Point mutations in a minibinder against ClpC1

The target is the ATP-dependent Clp protease ATP-binding subunit ClpC1, from Mycobacteriaceae.

Target sequence: MFHLFNERSRQVIVIAQEEARERQHNYLGAEHLLLGLVGEGTGLGARLLATAGVRFENATRVTQQLVPLGQEPPTEKMPFTPGAQRTLELAMTASTSRRQTEICTGHLLLGLVDAADPIIIQIWERLSVDVLDLWDNVRAHLDENLGD

Starting binder sequence: SSELYGEEFLEKFRREFHRYFDIFTKVYYAFTKKLKEEGATTDEEIEAVVEKYQGFLGEALDIFGDPEKLKREFANFLKLMYRLRQ

Computed backbone of the complex, before any changes:
Amino acid sequence: MFHLFNERSRQVIVIAQEEARERQHNYLGAEHLLLGLVGEGTGLGARLLATAGVRFENATRVTQQLVPLGQEPPTEKMPFTPGAQRTLELAMTASTSRRQTEICTGHLLLGLVDAADPIIIQIWERLSVDVLDLWDNVRAHLDENLGD
Amino acid sequence: SSELYGEEFLEKFRREFHRYFDIFTKVYYAFTKKLKEEGATTDEEIEAVVEKYQGFLGEALDIFGDPEKLKREFANFLKLMYRLRQ
Repeated sequence: MFHLFNERSRQVIVIAQEEARERQHNYLGAEHLLLGLVGEGTGLGARLLATAGVRFENATRVTQQLVPLGQEPPTEKMPFTPGAQRTLELAMTASTSRRQTEICTGHLLLGLVDAADPIIIQIWERLSVDVLDLWDNVRAHLDENLGD
Repeated sequence: SSELYGEEFLEKFRREFHRYFDIFTKVYYAFTKKLKEEGATTDEEIEAVVEKYQGFLGEALDIFGDPEKLKREFANFLKLMYRLRQ
């Protein structure tokens, strides 16, 4: 399953884990996947987020305002929150329903938008993201097979 | 719907994903430790560390099977993480 993710998508997920660890969060949440997308910086996901006004700097600032640093030591395993799991499942569905062979960062972004995790909704609000426009743009690119 | 994402399939997906993720992360931390020990900060220095310590790929090679592609992927990721942490 993990090998179905392309190189950029794998980078997104590992960045998400590093962002969670640095914040002393013992879980991998949808907010961390968002930070992974903007942190990766070059794929379709990052490019469409940038068009929507979401960059690594402002996303990290808003995430810390909404999700304070943890105070527990990191564990070896970081379970996915339900929102992160839904994001990854929806990303896989987005690729397979289009008969595409890899999961790219655009599929991850579409999964993130569709999962509608409450923290992600608040980030969209804080950054004044036009969510319908973002959703339309990522779907249009993926429908035309214009991924990473 | 074909029921492709039933509860048993999702449980297998979570286990497989965590296994691969843990392998990838272990290799990343091993290279990061060596980058710190050698003071490698430039793209060329990071690439040299990955080449020198390619033995760290270990289980990742068993999964992906392409050592040159995998070295390039880890080098790219290490360079990205260095820039993000500046």

All structures and binding changes here are computed from modelled interfaces, not measured.

1. Once binder histidine 18 is mutated to glutamate, binding is expected to stay level with the starting design, which remains the incumbent. In helix 1, His18 rests against target Met78, whereas Glu18 only grazes target Pro79, and binder Phe21 picks up target Leu28. The histidine's packing seems dispensable here.

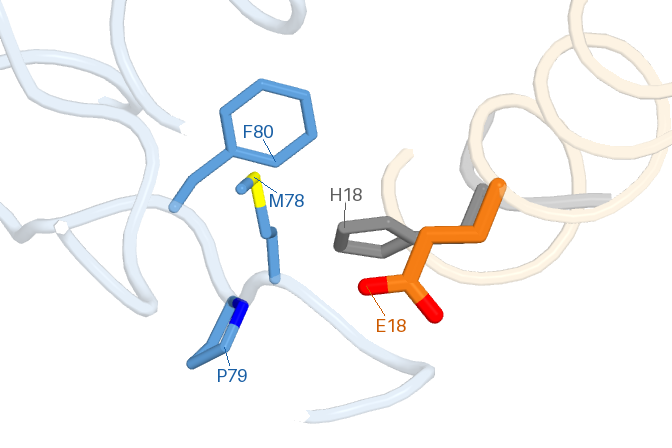
Histidine 18 to glutamate, with the old side chain in gray, the new one in orange, and target Met78, Pro79 and Phe80 in blue. Only one of the repeated predictions is pictured each time, with dashes for its possible hydrogen bonds; the text follows the consensus of the predictions, so the two can differ.

2. Glutamate 73 to methionine renders the binder far less potent in predicted binding, and is dropped. From helix 4, Glu73 forms a salt bridge with target Arg10 while lying against the like-charged target Glu7. The variant cannot be placed reliably, but the salt bridge, which neutral methionine cannot make, probably outweighs any repulsion.

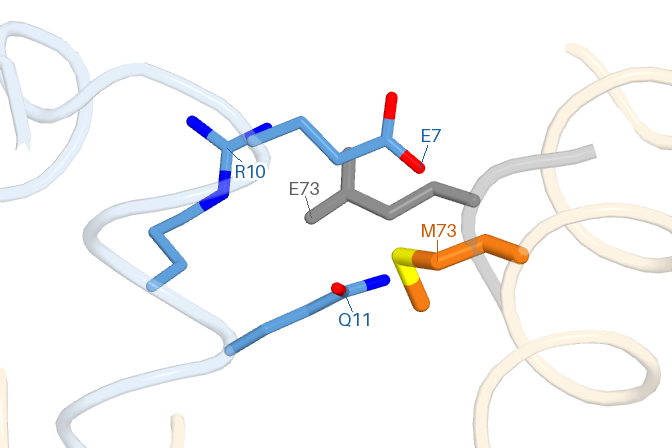
Glutamate 73 to methionine, with target Glu7, Arg10 and Gln11.

3. With leucine 84 to serine in place, the modelled binder appears to underperform the incumbent by a wide margin, so leucine stays. This helix 4 residue sits against target Ile15, Gly39 and Phe56. The variant yields no trustworthy bound arrangement; presumably serine is too small and polar to cover that hydrophobic patch.

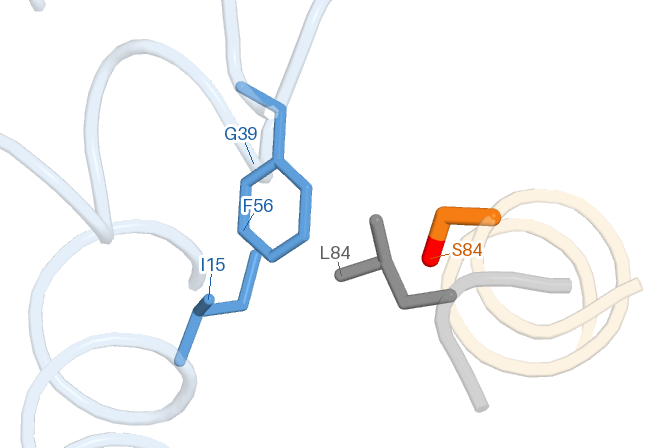
Leucine 84 to serine, with target Ile15, Gly39 and Phe56.

4. Once threonine 25 is mutated to methionine, binding is expected to increase greatly, and this variant becomes the incumbent. Thr25, in helix 1, has no lasting contact with the target, while Met25 reaches target Val14. Binder Phe13 and Arg14 also gain packing and a salt bridge, respectively, with target Glu89, and binder Phe17 meets target Met1. Some packing is lost, including that of binder Phe21 against target Val14. The longer nonpolar side chain likely fills a gap and helps reseat the helix.

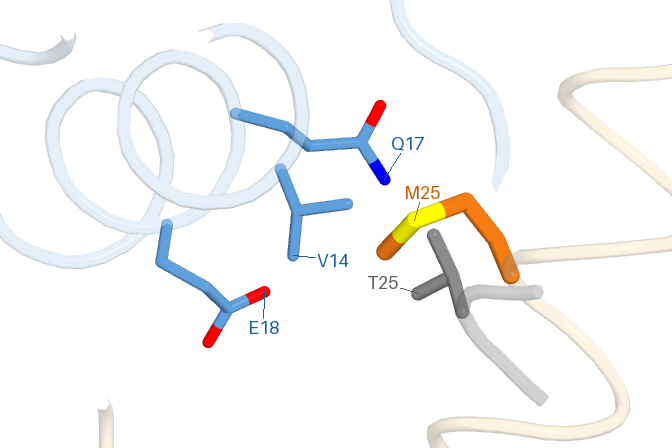
Threonine 25 to methionine, with target Val14, Gln17 and Glu18.

5. Arginine 72 to lysine leaves the binder neither more nor less potent in predicted binding, and is not kept. Neither side chain steadily engages the target from this helix 4 position, and the positive charge is conserved.

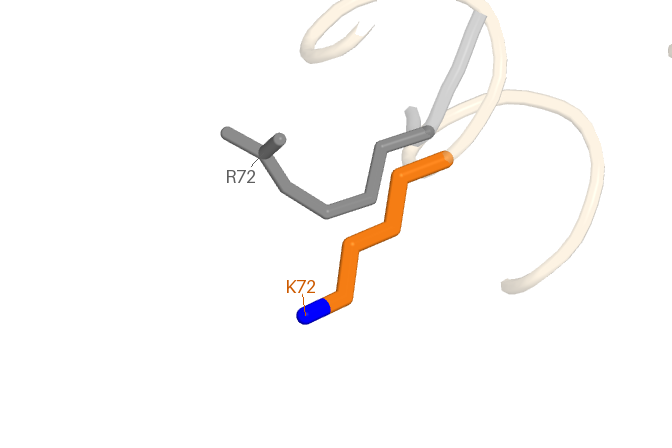
Arginine 72 to lysine, with no target residue near enough to draw.

6. With phenylalanine 13 to isoleucine in place, the binder is predicted to match the incumbent, which stands. In helix 1, Phe13 nestles among target Met1, Phe5, Leu88, Glu89 and Met92. Ile13 retains only target Met1, and binder Phe9 loses target Met92. The contacts do not explain why so much lost packing is tolerated.

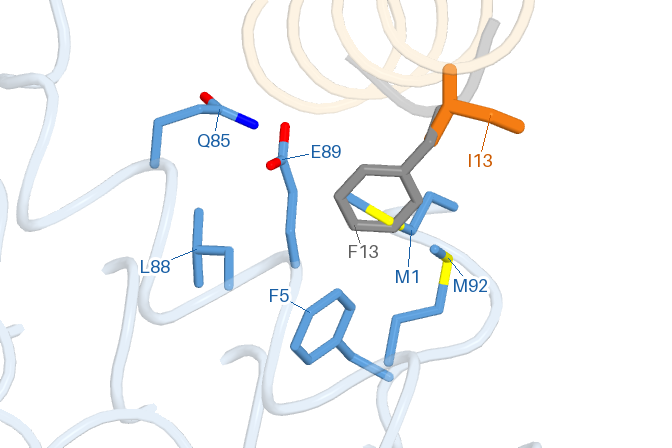
Phenylalanine 13 to isoleucine, with target Met1, Phe5, Leu88, Glu89 and Met92.

7. Once tyrosine 20 is mutated to glutamate, binding is expected to increase, and Glu20 joins Met25 in the incumbent. Tyr20, in helix 1, simply leans on target His3. Glu20 lies along target Met1, Phe2 and His3, hydrogen bonding to the backbone of the latter two and to the histidine side chain. Binder Lys12 and Glu16 also gain packing against target Met1, whose backbone now hydrogen bonds to that of binder Phe13. A carboxylate is a good acceptor for exposed backbone NH groups, so it plausibly pins down the target's N-terminus.

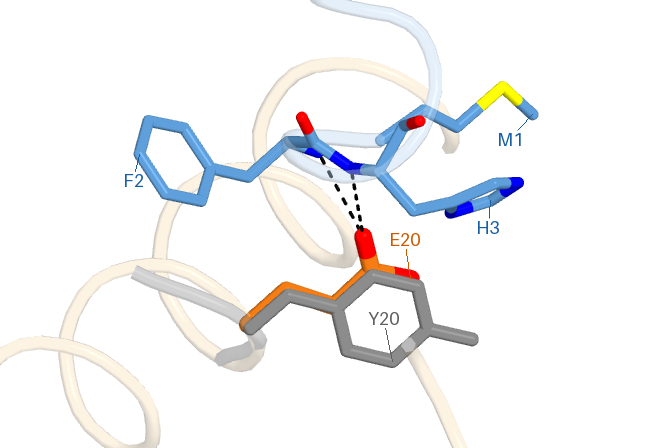
Tyrosine 20 to glutamate, with target Met1, Phe2 and His3.

8. Tyrosine 29 to threonine leaves the binder's computed potency about the same, and the incumbent holds. From helix 1, Tyr29 hydrogen bonds to target Gln17 and Glu18, whereas Thr29 makes no persistent contact. Binder Tyr5 also lets go of target Thr96. These polar contacts may be worth little because water can replace them.

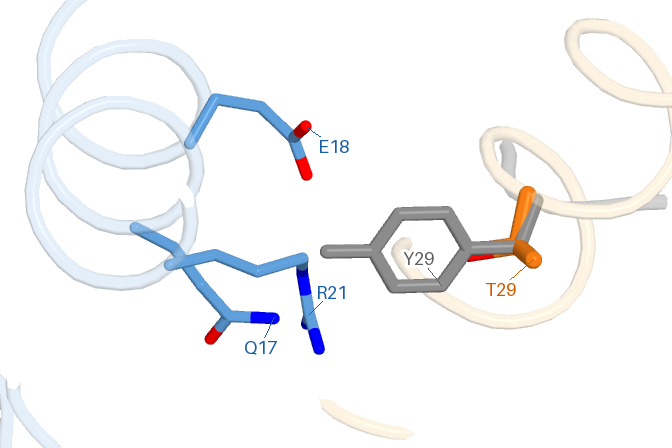
Tyrosine 29 to threonine, with target Gln17, Glu18 and Arg21.

9. With glutamate 20 to tryptophan in place, the binder is predicted to underperform the incumbent, so glutamate stays. Trp20 rests on target Phe2 but makes none of the glutamate's hydrogen bonds. The backbone bond between binder Phe13 and target Met1 goes too, as does binder Tyr5's hold on target Thr96. New packing of binder Leu80 and Leu84 against target Ile15 and Gly39 apparently cannot compensate.

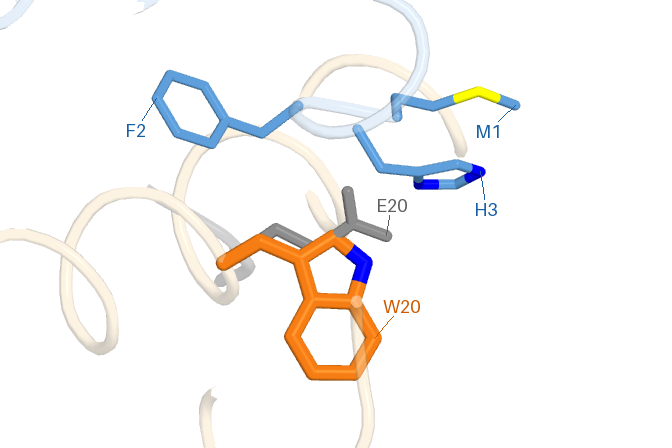
Glutamate 20 to tryptophan, with target Met1, Phe2 and His3.

10. Glutamate 20 to lysine renders the binder less potent in the model, and is also dropped. Lys20 still touches and hydrogen bonds to target His3, but the bonds to the target backbone disappear, including the one from binder Phe13. Together with tyrosine and tryptophan, this suggests that the position needs a strong acceptor for the backbone, a role lysine's ammonium group cannot fill.

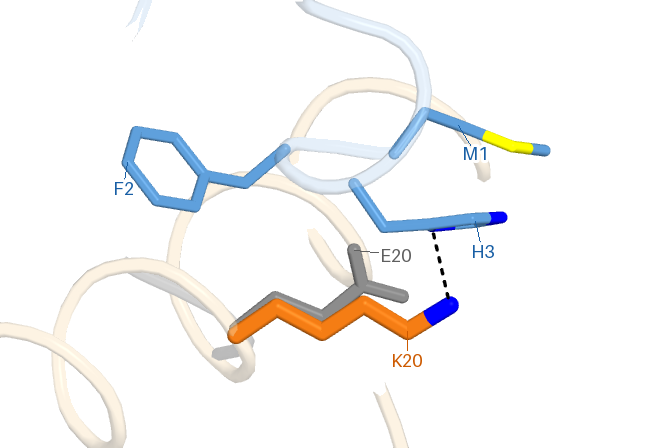
Glutamate 20 to lysine, with target Met1, Phe2 and His3.

11. With tyrosine 5 to isoleucine in place, the modelled binder appears to match the incumbent, and the mutation is left behind. Tyr5, in a binder loop, touches target Thr93 and Thr96 and hydrogen bonds to the latter. Ile5 has no stable partner on the target, so these contacts look peripheral.

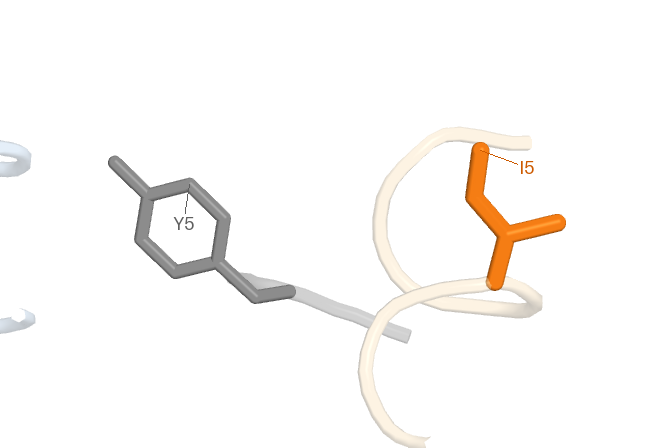
Tyrosine 5 to isoleucine, with the old binder laid onto the new pose and no target residue near enough to draw.

12. Once glutamate 16 is mutated to aspartate, binding is expected to stay level, leaving the incumbent unchanged. Both side chains lie against target Met1 from helix 1, so the shorter acid seems sufficient. Binder Tyr5 loses its hydrogen bond to target Thr96, and binder Arg14 its packing against target Glu89, at no evident cost.

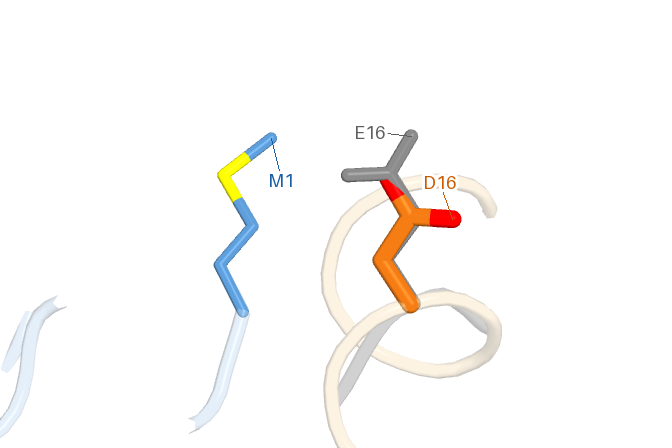
Glutamate 16 to aspartate, with target Met1.

13. Phenylalanine 9 to proline makes the binder neither more nor less potent in the prediction, and is not carried forward. Phe9 contacts target Met1 and Met92, while Pro9 holds neither, and binder Tyr5 and Arg14 shed contacts too. Proline usually disrupts helices, but may be tolerated this close to the start of helix 1.

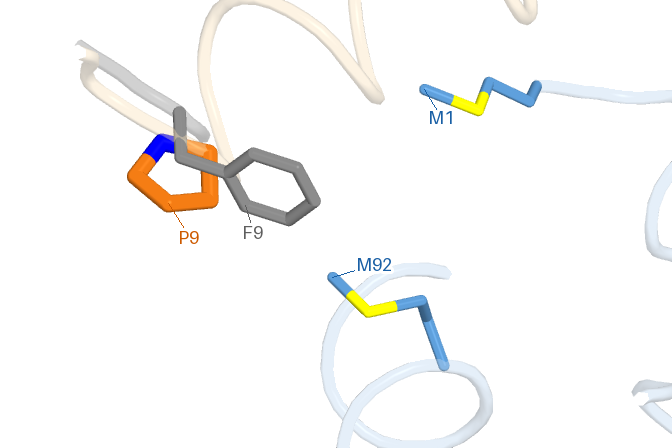
Phenylalanine 9 to proline, with target Met1 and Met92.

14. With phenylalanine 24 to leucine in place, the binder is computed to match the incumbent, which is retained. In helix 1, Phe24 spans target Phe2 and Val14, while Leu24 reaches only the former. Hydrogen bonding to the backbone of target Met1 shifts from binder Phe13 to binder Glu16 and Glu20, and binder Leu80 gains target Ile15, so gains and losses may cancel.

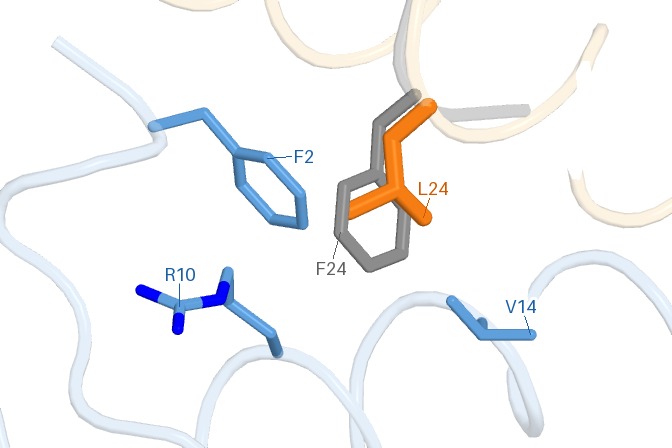
Phenylalanine 24 to leucine, with target Phe2, Arg10 and Val14.

15. Once histidine 18 is mutated to arginine, binding is expected to stay level with the incumbent, so histidine remains. His18 now sits against target Phe80 and hydrogen bonds to target Gln85; Arg18 bonds instead to the backbone of target Met78. Since glutamate also makes little difference in the starting design, this position seems to have no strong charge preference.

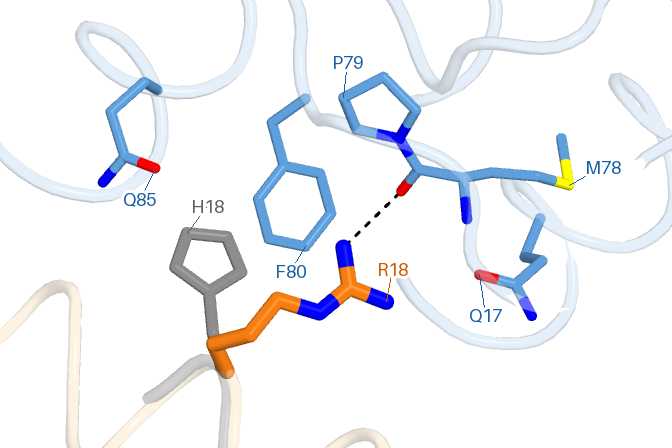
Histidine 18 to arginine, with target Met78, Phe80 and Gln85.

16. Phenylalanine 77 to leucine renders the binder more potent in predicted binding, and this variant takes over as the incumbent. From helix 4, Phe77 touches target Glu7, Arg10, Gln11 and Val14, while Leu77 keeps only the last two. No new contact explains the gain. One possibility is that the ring crowds the two charged target residues, which binder Glu73 and Asn76 also engage.

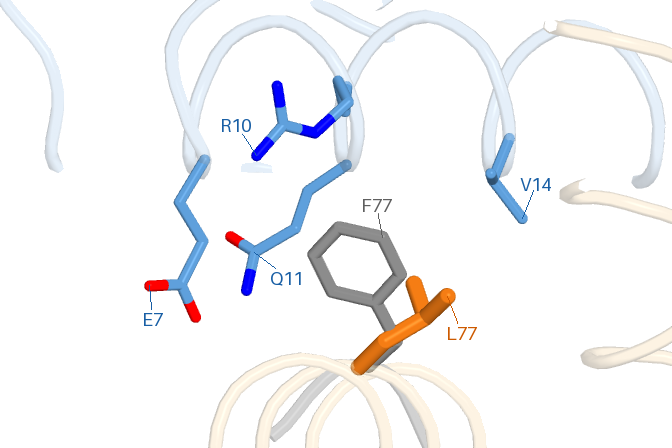
Phenylalanine 77 to leucine, with target Glu7, Arg10, Gln11 and Val14.

17. With tyrosine 29 to aspartate in place, the binder is predicted to match the incumbent, and tyrosine stays. Tyr29 here hydrogen bonds to target Gln17, Glu18 and Arg21. Asp29 forms a salt bridge with target Arg21 but brings negative charge close to target Glu18, which gains a hydrogen bond from binder Tyr28. Attraction and repulsion may roughly balance.

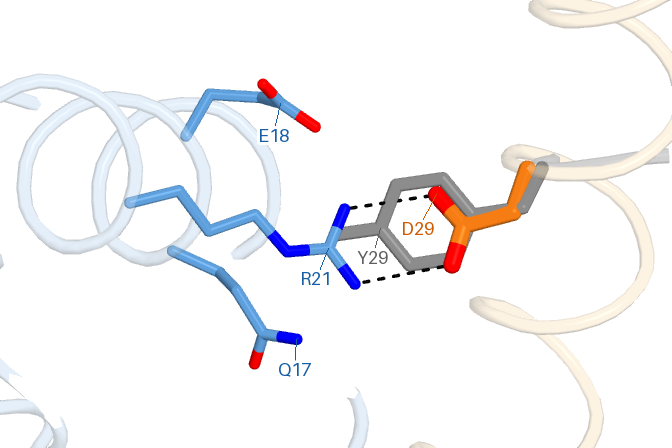
Tyrosine 29 to aspartate, with target Gln17, Glu18 and Arg21.

The best design overall is variant 16, combining threonine 25 to methionine, tyrosine 20 to glutamate and phenylalanine 77 to leucine. It is predicted to bind far better than the start, with a confidently modelled interface.

Final binder sequence: SSELYGEEFLEKFRREFHREFDIFMKVYYAFTKKLKEEGATTDEEIEAVVEKYQGFLGEALDIFGDPEKLKREFANLLKLMYRLRQ

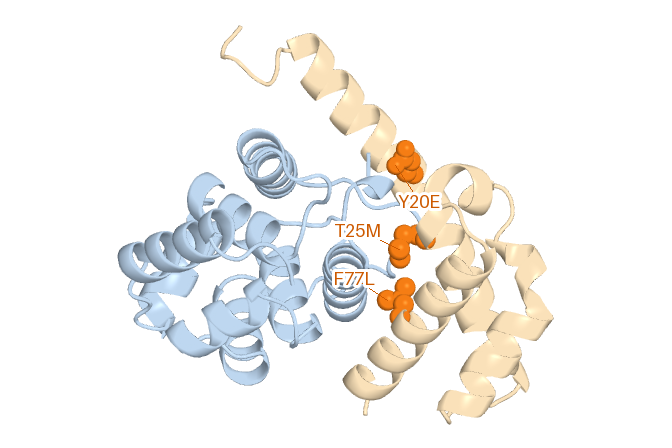
The whole final complex, with the target in pale blue, the binder in pale orange and the side chains that differ from the start as orange spheres.

Against this target, the predictions favor a binder that engages through helices 1 and 4. On helix 1, they favor a long nonpolar side chain at position 25 to reach target Val14, and glutamate at 20 to hydrogen bond with the target's N-terminal backbone. Binder Phe17 and Phe21 cover target Phe2, Ile13 and Phe80, though no variant tests them. On helix 4, the preference is for an acid at 73 facing target Arg10, leucine over phenylalanine at 77, and a hydrophobic residue at 84 against target Ile15.

Binder positions 5, 9, 13, 16, 18, 24, 29 and 72 tolerate the single mutations tried, sometimes despite lost contacts. The choices to avoid, by these predictions, are threonine at 25, an aromatic or positive residue at 20, loss of the salt bridge at 73, and a small polar side chain at 84.